# Minibinder mutations against a HigA family antidote protein

The target was an addiction module antidote protein of the HigA family from a Chitinophagaceae bacterium, possibly a single domain of it.

Target sequence: MNKAIGRDGHELHGGPTNPPGELVKEEMEERNLTQKEFAKMLDIEQSNLSDILNGKRRLNASFALKLEKIWGINAELWVGLQARYELANEREKLKEMHA

Starting minibinder sequence: MRLLMKNVFGLLLDAMGISAYDEPDYTDEDGNFVFRAYVEEEDRPVALVGILVKDEEGRITFTIQEEENPENYVVFEFRDINELSDKIQALKAQ

Modelled complex:
């Protein structure tokens, strides 16, 4: 895996990372779905959906597969976004420990 | 679509085995999103520029090219998150 290096030679890590639930929420809105309607489609509680969309609950493989079934978007995209988000957060914590 | 555009660079670079890029992303004078990454090759960084363009028909073209050698490039075209998802999956399956 190639590393991204800044002009001053230090290693760079990815740009802004959002909880993947925010992208799910944007897609839900693009499709003109309310959270109530969307929760019913996914067969999950609306409070659980709200937590995922706001980044309070991780987007797990089970939820990603539900999105794949209803929207045809590969579950790997959602799981990958969640992993990228978690790694970015952990890298930031490590930088603060060594500052 | 706004959050999708912001995430495209990272998603495609991750699928290509490049996990990070320079900050910030920005818009050029033509309204295109421009992203920058430096990848380590042997003993010095190689600069990559990602240019993301959305046309009037809604097709998104994302070009990743070498800054010093723009003839060395790859292009991804997609209209929506479904098509992007398929391209990412195909890259990871290689």
């Amino acid at each position: 895996m190639n590393k991204a290096i800044g002009r001053d030679g230090h290693e760079l890590h990815g740009g802004p990372t959002n909880p993947p639930g925010e992208l799910v929420k944007e897609e839900m809105e693009e499709r003109n779905l309310t959270q109530k309607e969307f929760a019913k489609m996914l067969d999950i509680e609306q409070s659980n959906l709200s937590d995922i969309l706001n980044g309070k609950r991780r987007l797990n493989a089970s939820f990603a597969l539900k999105l794949e079934k209803i929207w045809g978007i590969n579950a790997e995209l959602w799981v990958g976004l969640q992993a990228r988000y978690e790694l970015a957060n952990e890298r930031e914590k490590l930088k603060e420990m060594h500052a | 679509m706004r959050l999708l555009m912001k995430n495209v660079f990272g998603l495609l670079l991750d699928a290509m085995g490049i996990s990070a890029y320079d900050e910030p992303d920005y818009t050029d004078e033509d309204g295109n999103f421009v992203f920058r990454a430096y990848v380590e090759e042997e003993d010095r960084p190689v600069a990559l520029v990602g240019i993301l363009v959305k046309d009037e028909e809604g097709r998104i073209t994302f070009t990743i090219q070498e800054e010093e050698n723009p003839e060395n490039y790859v292009v991804f075209e997609f209209r929506d998150i479904n098509e992007l998802s398929d391209k990412i999956q195909a890259l990871k399956a290689q």

All structures and binding effects described here were predicted by computation, and none was measured.

## Step 1: Leu4→Arg and Gln89→Tyr

With Leu4→Arg and Gln89→Tyr, the binder came out far behind the starting design in the prediction. Leu4, in the binder's first helix, had rested against target Leu23, and Gln89, in its second helix, against target Asn74 and Glu76. The variant could not be placed reliably. A charge beside Leu23 may have been costly, but neither mutation could be blamed separately.

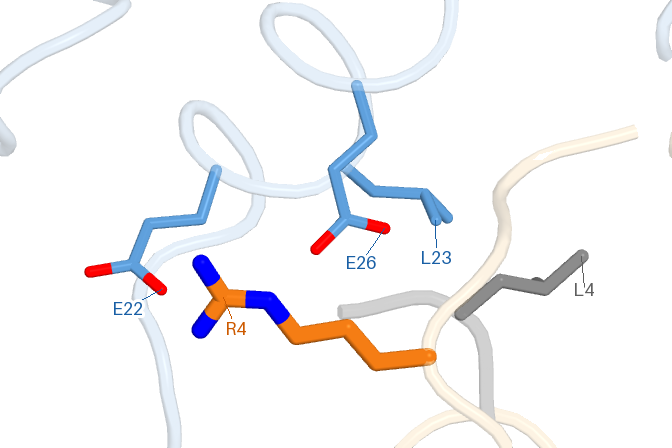
Leu4→Arg is shown near target Glu22, Leu23 and Glu26, with the old side chain gray, the new one orange and target residues blue. These views use one predicted model apiece and draw its polar contacts as dashes; the description keeps to bonds found in a majority of the models.

## Step 2: Gly17→Ala

Gly17→Ala was predicted to weaken binding greatly. This loop glycine had only grazed target Met1 and Asn2, too little to explain why the variant's placement became uncertain. The loop may have needed a backbone shape that glycine adopts more easily.

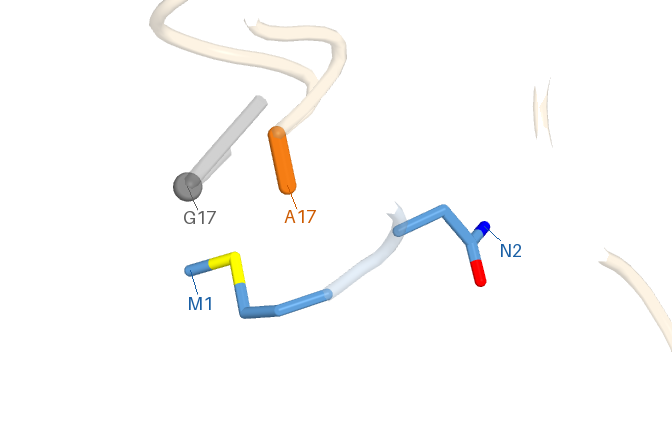
Gly17→Ala is shown with target Met1 and Asn2.

## Step 3: Asn7→Met and Asp86→Tyr

Predicted binding was essentially unchanged by Asn7→Met and Asp86→Tyr. In the first helix, Asn7 had brushed target Asn18, Leu81 and Arg84, while methionine settled against Asn18, Leu23 and Leu81 as the binder moved. Binder position 86 stayed at the fringe of target Asn74. The added hydrophobic contact brought the pair no net gain, and it was not kept.

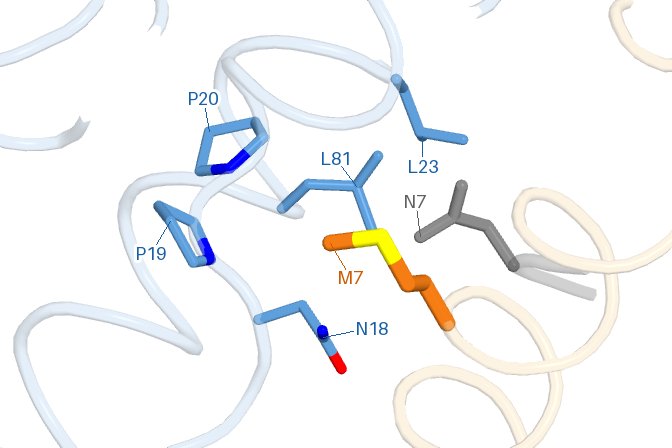
Asn7→Met is shown near target Asn18, Leu23 and Leu81, with the old binder overlaid on the new pose.

## Step 4: Leu3→Phe and Ala20→Pro

Leu3→Phe together with Ala20→Pro was expected to hurt binding. Binder Leu3 had nestled among target Asn18, Glu22, Leu23 and Glu26, hydrogen bonding to Glu26 through its backbone, and loop residue Ala20 had touched target His13. No dependable complex emerged. Either a crowding ring or a stiffened loop could have been responsible.

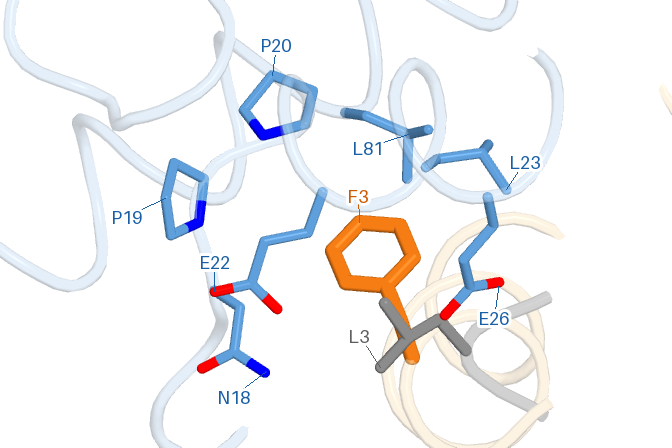
Leu3→Phe is shown among target residues including Asn18, Glu22, Leu23 and Glu26.

## Step 5: Leu3→Val

Leu3→Val reduced predicted binding and left the binder's position unresolved. Valine is hydrophobic too, but shorter and less suited to a helix. Leucine's particular shape probably mattered for fitting between target Asn18, Glu22 and Leu23 while holding the backbone near Glu26.

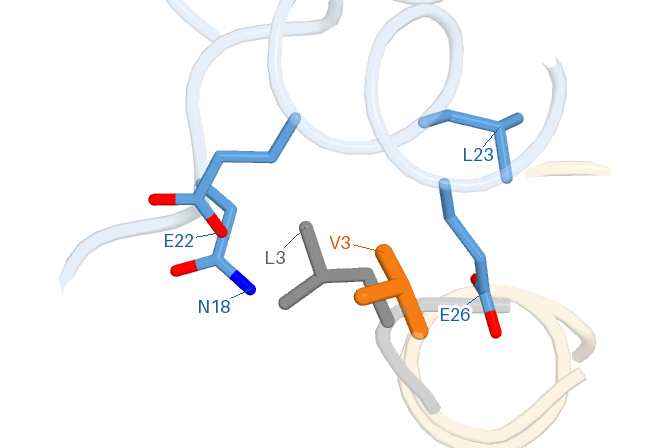
Leu3→Val is shown with target Asn18, Glu22, Leu23 and Glu26.

## Step 6: Gly10→Ile and Glu23→Gln

The variant carrying Gly10→Ile and Glu23→Gln was inferior by the score. Gly10, in the first helix, had only skimmed target Arg84, and the binder's loop residue Glu23 had no lasting contact. With no trustworthy model of the new complex, the contacts did not reveal which mutation mattered.

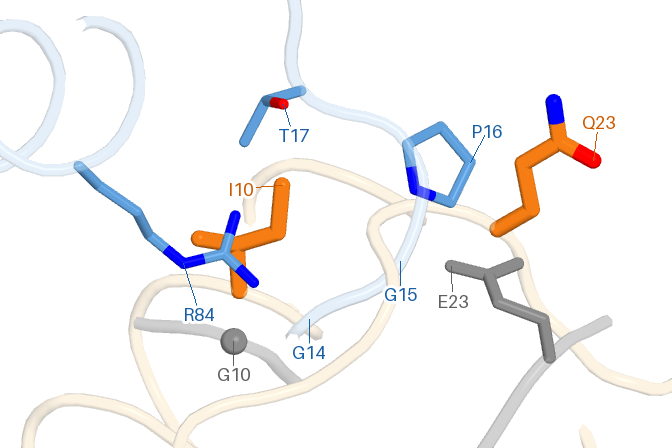
Gly10→Ile and Glu23→Gln are shown on the earlier design's pose, with target Gly14 to Thr17 and Arg84.

## Step 7: Ala20→Gly

Ala20→Gly came out behind in the prediction, without a well-defined binding arrangement. It removed the methyl group from a residue that had met target His13. Losing that contact, or loosening the binder's loop, may have accounted for the decline.

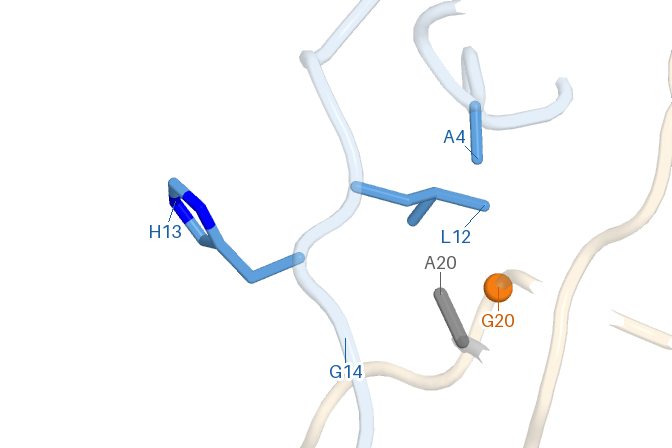
Ala20→Gly is shown with target Ala4, Leu12, His13 and Gly14.

## Step 8: Ser85→Ile

Ser85→Ile left predicted binding about level. From the second helix, serine had hydrogen bonded to target Asn74 and touched Leu77, whereas isoleucine lay against both without those bonds. As the binder moved, its Asn82 gained a hydrogen bond to Asn74 and its Asn7 reached target Leu81, but its Ile81 lost target Ile73 and Leu77. These changes apparently cancelled, and serine stayed.

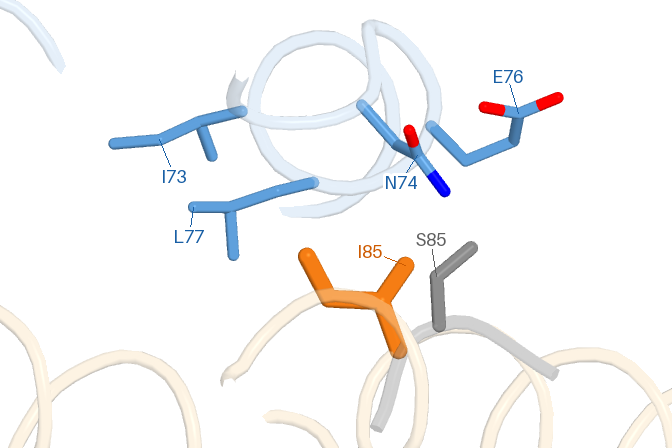
Ser85→Ile is shown near target Ile73, Asn74, Glu76 and Leu77, with the old binder overlaid on the new pose.

## Step 9: Tyr38→Met and Ile81→Trp

Combining Tyr38→Met with Ile81→Trp was predicted to weaken binding. The binder's strand residue Tyr38 had paired backbones with target Ile5 and hydrogen bonded to Arg7. Its Ile81, in the second helix, had occupied the hydrophobic patch of target Leu23, Ile73, Leu77 and Trp78. The variant found no convincing placement. Tryptophan may have been too large there, though it was not tested alone.

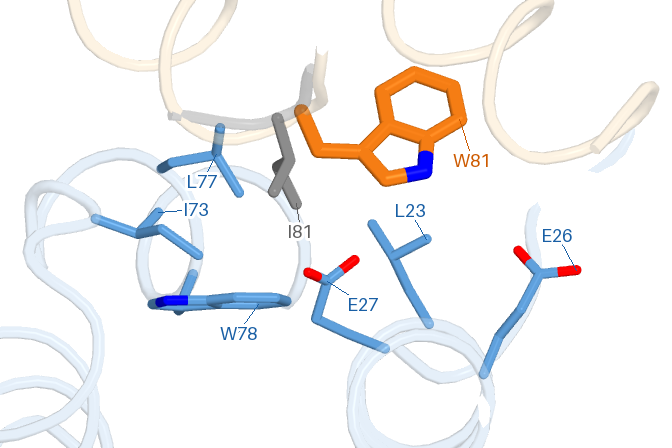
Ile81→Trp is shown on the earlier design's pose, near target Leu23, Ile73, Leu77 and Trp78.

## Step 10: Tyr38→Gln

Tyr38→Gln made no appreciable difference to predicted binding. The binder repositioned, and glutamine retained none of tyrosine's contacts with target Ile5 and Arg7. Those contacts therefore seemed dispensable, which cast more suspicion on Ile81→Trp in step 9. The starting design remained the best design so far.

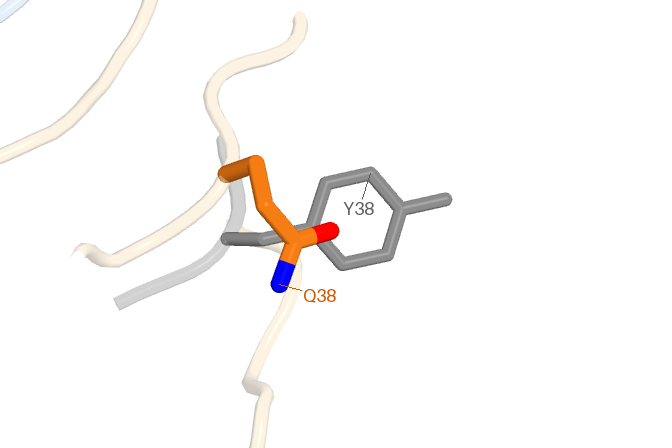
Tyr38→Gln is shown with the old binder overlaid on the new pose and no target residue close enough to draw.

## Step 11: Gly10→Phe

Gly10→Phe improved predicted binding. Where glycine had hardly reached target Arg84, the ring lay against Gly15, Pro16 and Arg84. The binder also shifted: its Asp22 paired backbones with target His13, its Glu23 met Leu12, and its Glu67 formed a salt bridge with Arg7. A flat ring plausibly suited the exposed glycine and proline surface in a way that the branched isoleucine of step 6 may not have. This became the best design so far.

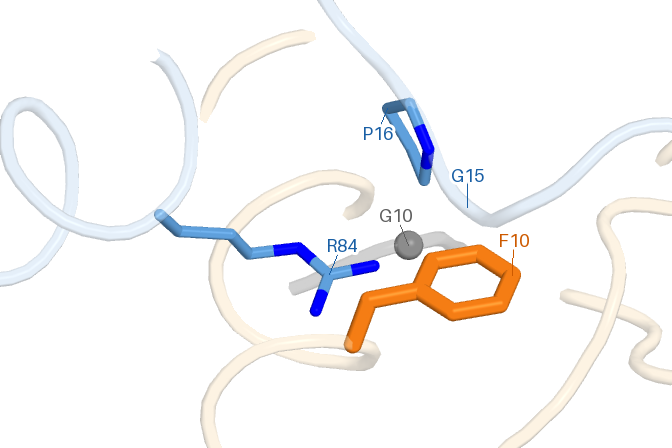
Gly10→Phe is shown with target Gly15, Pro16 and Arg84.

## Step 12: Tyr73→Arg and Ala93→Arg

Adding Tyr73→Arg and Ala93→Arg put the binder behind the Phe10 design in the prediction. Neither site, in a loop and the second helix respectively, held the target before or after. Yet the binder moved, parting its Phe10, Asp22 and Glu23 from target Pro16, His13 and Leu12, respectively. The effect was presumably indirect.

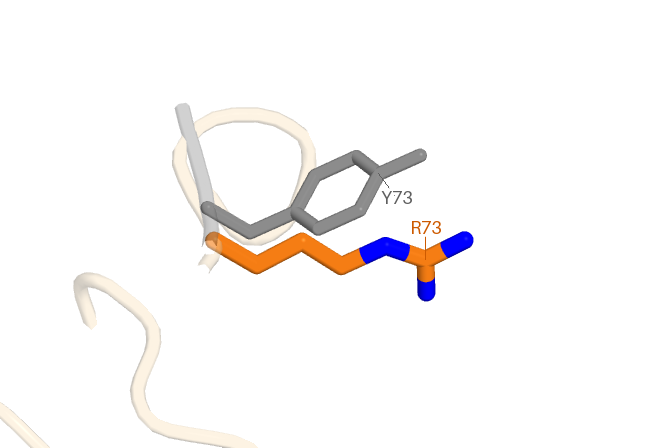
Tyr73→Arg is shown with no target residue close enough to draw.

## Step 13: Gln89→Met

Gln89→Met was expected to hurt binding severely, and the complex could no longer be modelled with confidence. Binder Gln89 had been only in marginal contact with target Glu76, which hardly explained so large a loss. With step 1, it suggested that this exposed site preferred a polar amide to a more hydrophobic group.

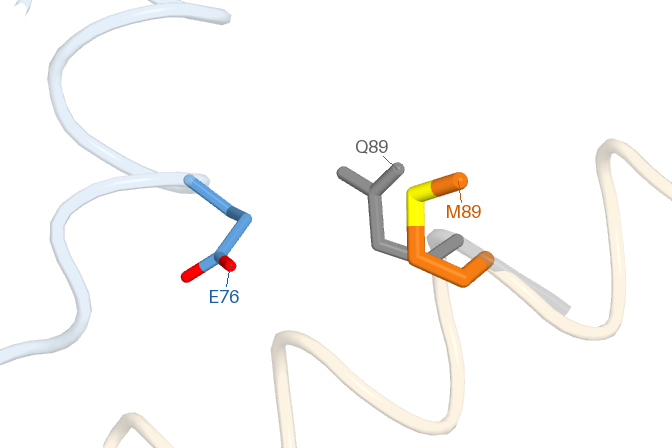
Gln89→Met is shown on the earlier design's pose, beside target Glu76.

## Step 14: Val74→Ile and Lys92→Ala

Val74→Ile with Lys92→Ala was predicted to strengthen binding greatly. Neither the binder's loop position 74 nor its helical position 92 engaged the target in either version. Elsewhere, the backbone of binder Met1 gained a hydrogen bond to target Glu27, Leu4 reached Trp78, and Val8 reached Leu81. A subtle adjustment of the fold may have seated the first helix better, but neither mutation could be credited alone. Both joined Phe10 in the best design so far.

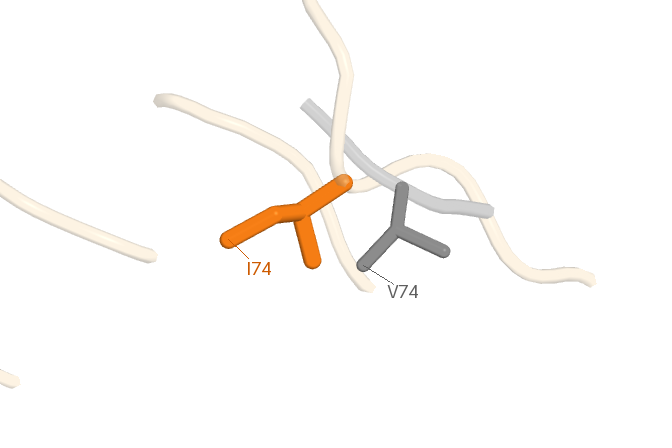
Val74→Ile is shown with no target residue close enough to draw.

## Step 15: Glu23→Phe

Predicted binding fell with Glu23→Phe. The binder's glutamate had been faintly in touch with target Arg7, and the ring leaned on Leu12 instead. Binder Asp22 gained target Gly15, but Asn7 lost its hydrogen bond to the backbone of target Asn18. That loss, or removing a negative charge near Arg7, may have outweighed the new contacts. The charge had also been removed in step 6.

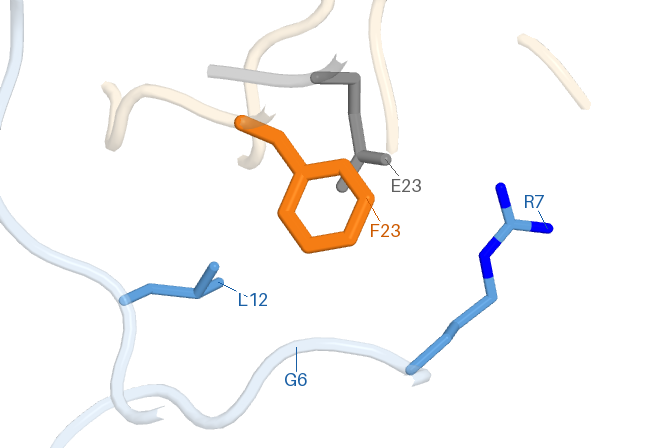
Glu23→Phe is shown with target Gly6, Arg7 and Leu12.

## Step 16: Phe10→Asp

Phe10→Asp was far inferior by the score. Aspartate gave up the ring's hold on target Gly15 and Pro16 and scarcely reached Arg84, despite their opposite charges. The binder shifted, its Lys6 and Asp22 left Pro16, and its Leu4 lost a backbone hydrogen bond to target Glu26. This supported the inference that position 10 worked through broad nonpolar contact.

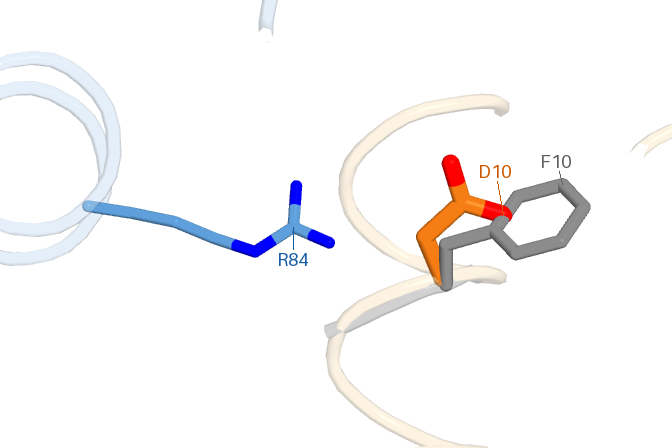
Phe10→Asp is shown near target Arg84, with the old binder overlaid on the new pose.

## Step 17: Pro24→Glu

Pro24→Glu was roughly neutral in the prediction and was not carried forward. Neither residue at this loop position held the target. Binder Asp22 gained target Gly15, while Val8 lost Leu81 and Asn7 lost its bond to the Asn18 backbone. Losing that bond was thus probably not enough to explain step 15.

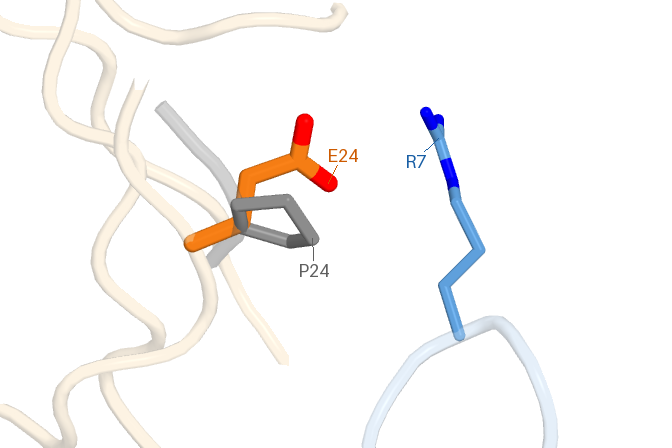
Pro24→Glu is shown with target Arg7.

## Step 18: Phe33→Leu

Phe33→Leu sharply reduced predicted binding, although this strand position engaged the target with neither side chain. Binder Asn82 and Ser85 gained contacts along target residues 71 to 73, while Met1 lost its bond to Glu27 and Asn7 let go of Asn18. The smaller side chain may have altered the internal packing that positioned the helices.

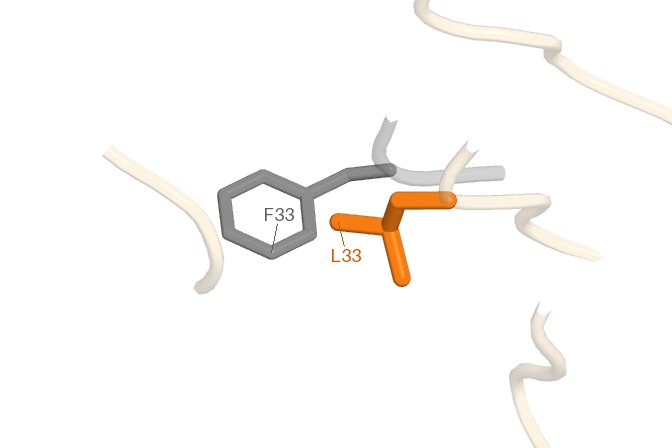
Phe33→Leu is shown with no target residue close enough to draw.

## The final design and what the target wants

The best design overall came from step 14. It carried Gly10→Phe, Val74→Ile and Lys92→Ala, came out far ahead of the start in the prediction, and had a confidently modelled interface.

Final sequence: MRLLMKNVFFLLLDAMGISAYDEPDYTDEDGNFVFRAYVEEEDRPVALVGILVKDEEGRITFTIQEEENPENYIVFEFRDINELSDKIQALAAQ

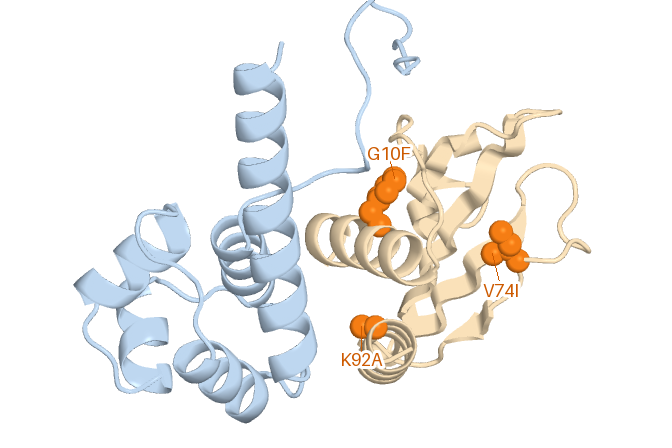
The whole final complex is shown with the target pale blue, the binder pale orange and the side chains that differ from the start as orange spheres.

The predictions favored a first helix with Leu3, Leu4, Val8 and Leu11 covering target Leu23, Leu77, Trp78 and Leu81, and an aromatic ring at position 10 over Gly15 and Pro16. Polar contacts framed this surface: the binder's N-terminal backbone met target Glu26, Glu27 and Glu30, Asn7 met Asn18, and Asp14 met Arg84. In the second helix, they favored keeping aliphatic Ile81 against target Ile73 and Leu77, Asn82 by Gly72 and Asn74, and Gln89 beside Glu76. Binder positions 38, 85 and 24 tolerated the single replacements tried.

The predictions disfavored valine at binder position 3, aspartate at 10, phenylalanine at 23 and methionine at 89, as well as the changes tried at Gly17 and Ala20. Arginine at 4 and tryptophan at 81 remained suspect, having been tried only in pairs. Away from the interface, they favored retaining Phe33 and the Ile74 and Ala92 combination, which probably helped present the binding helices.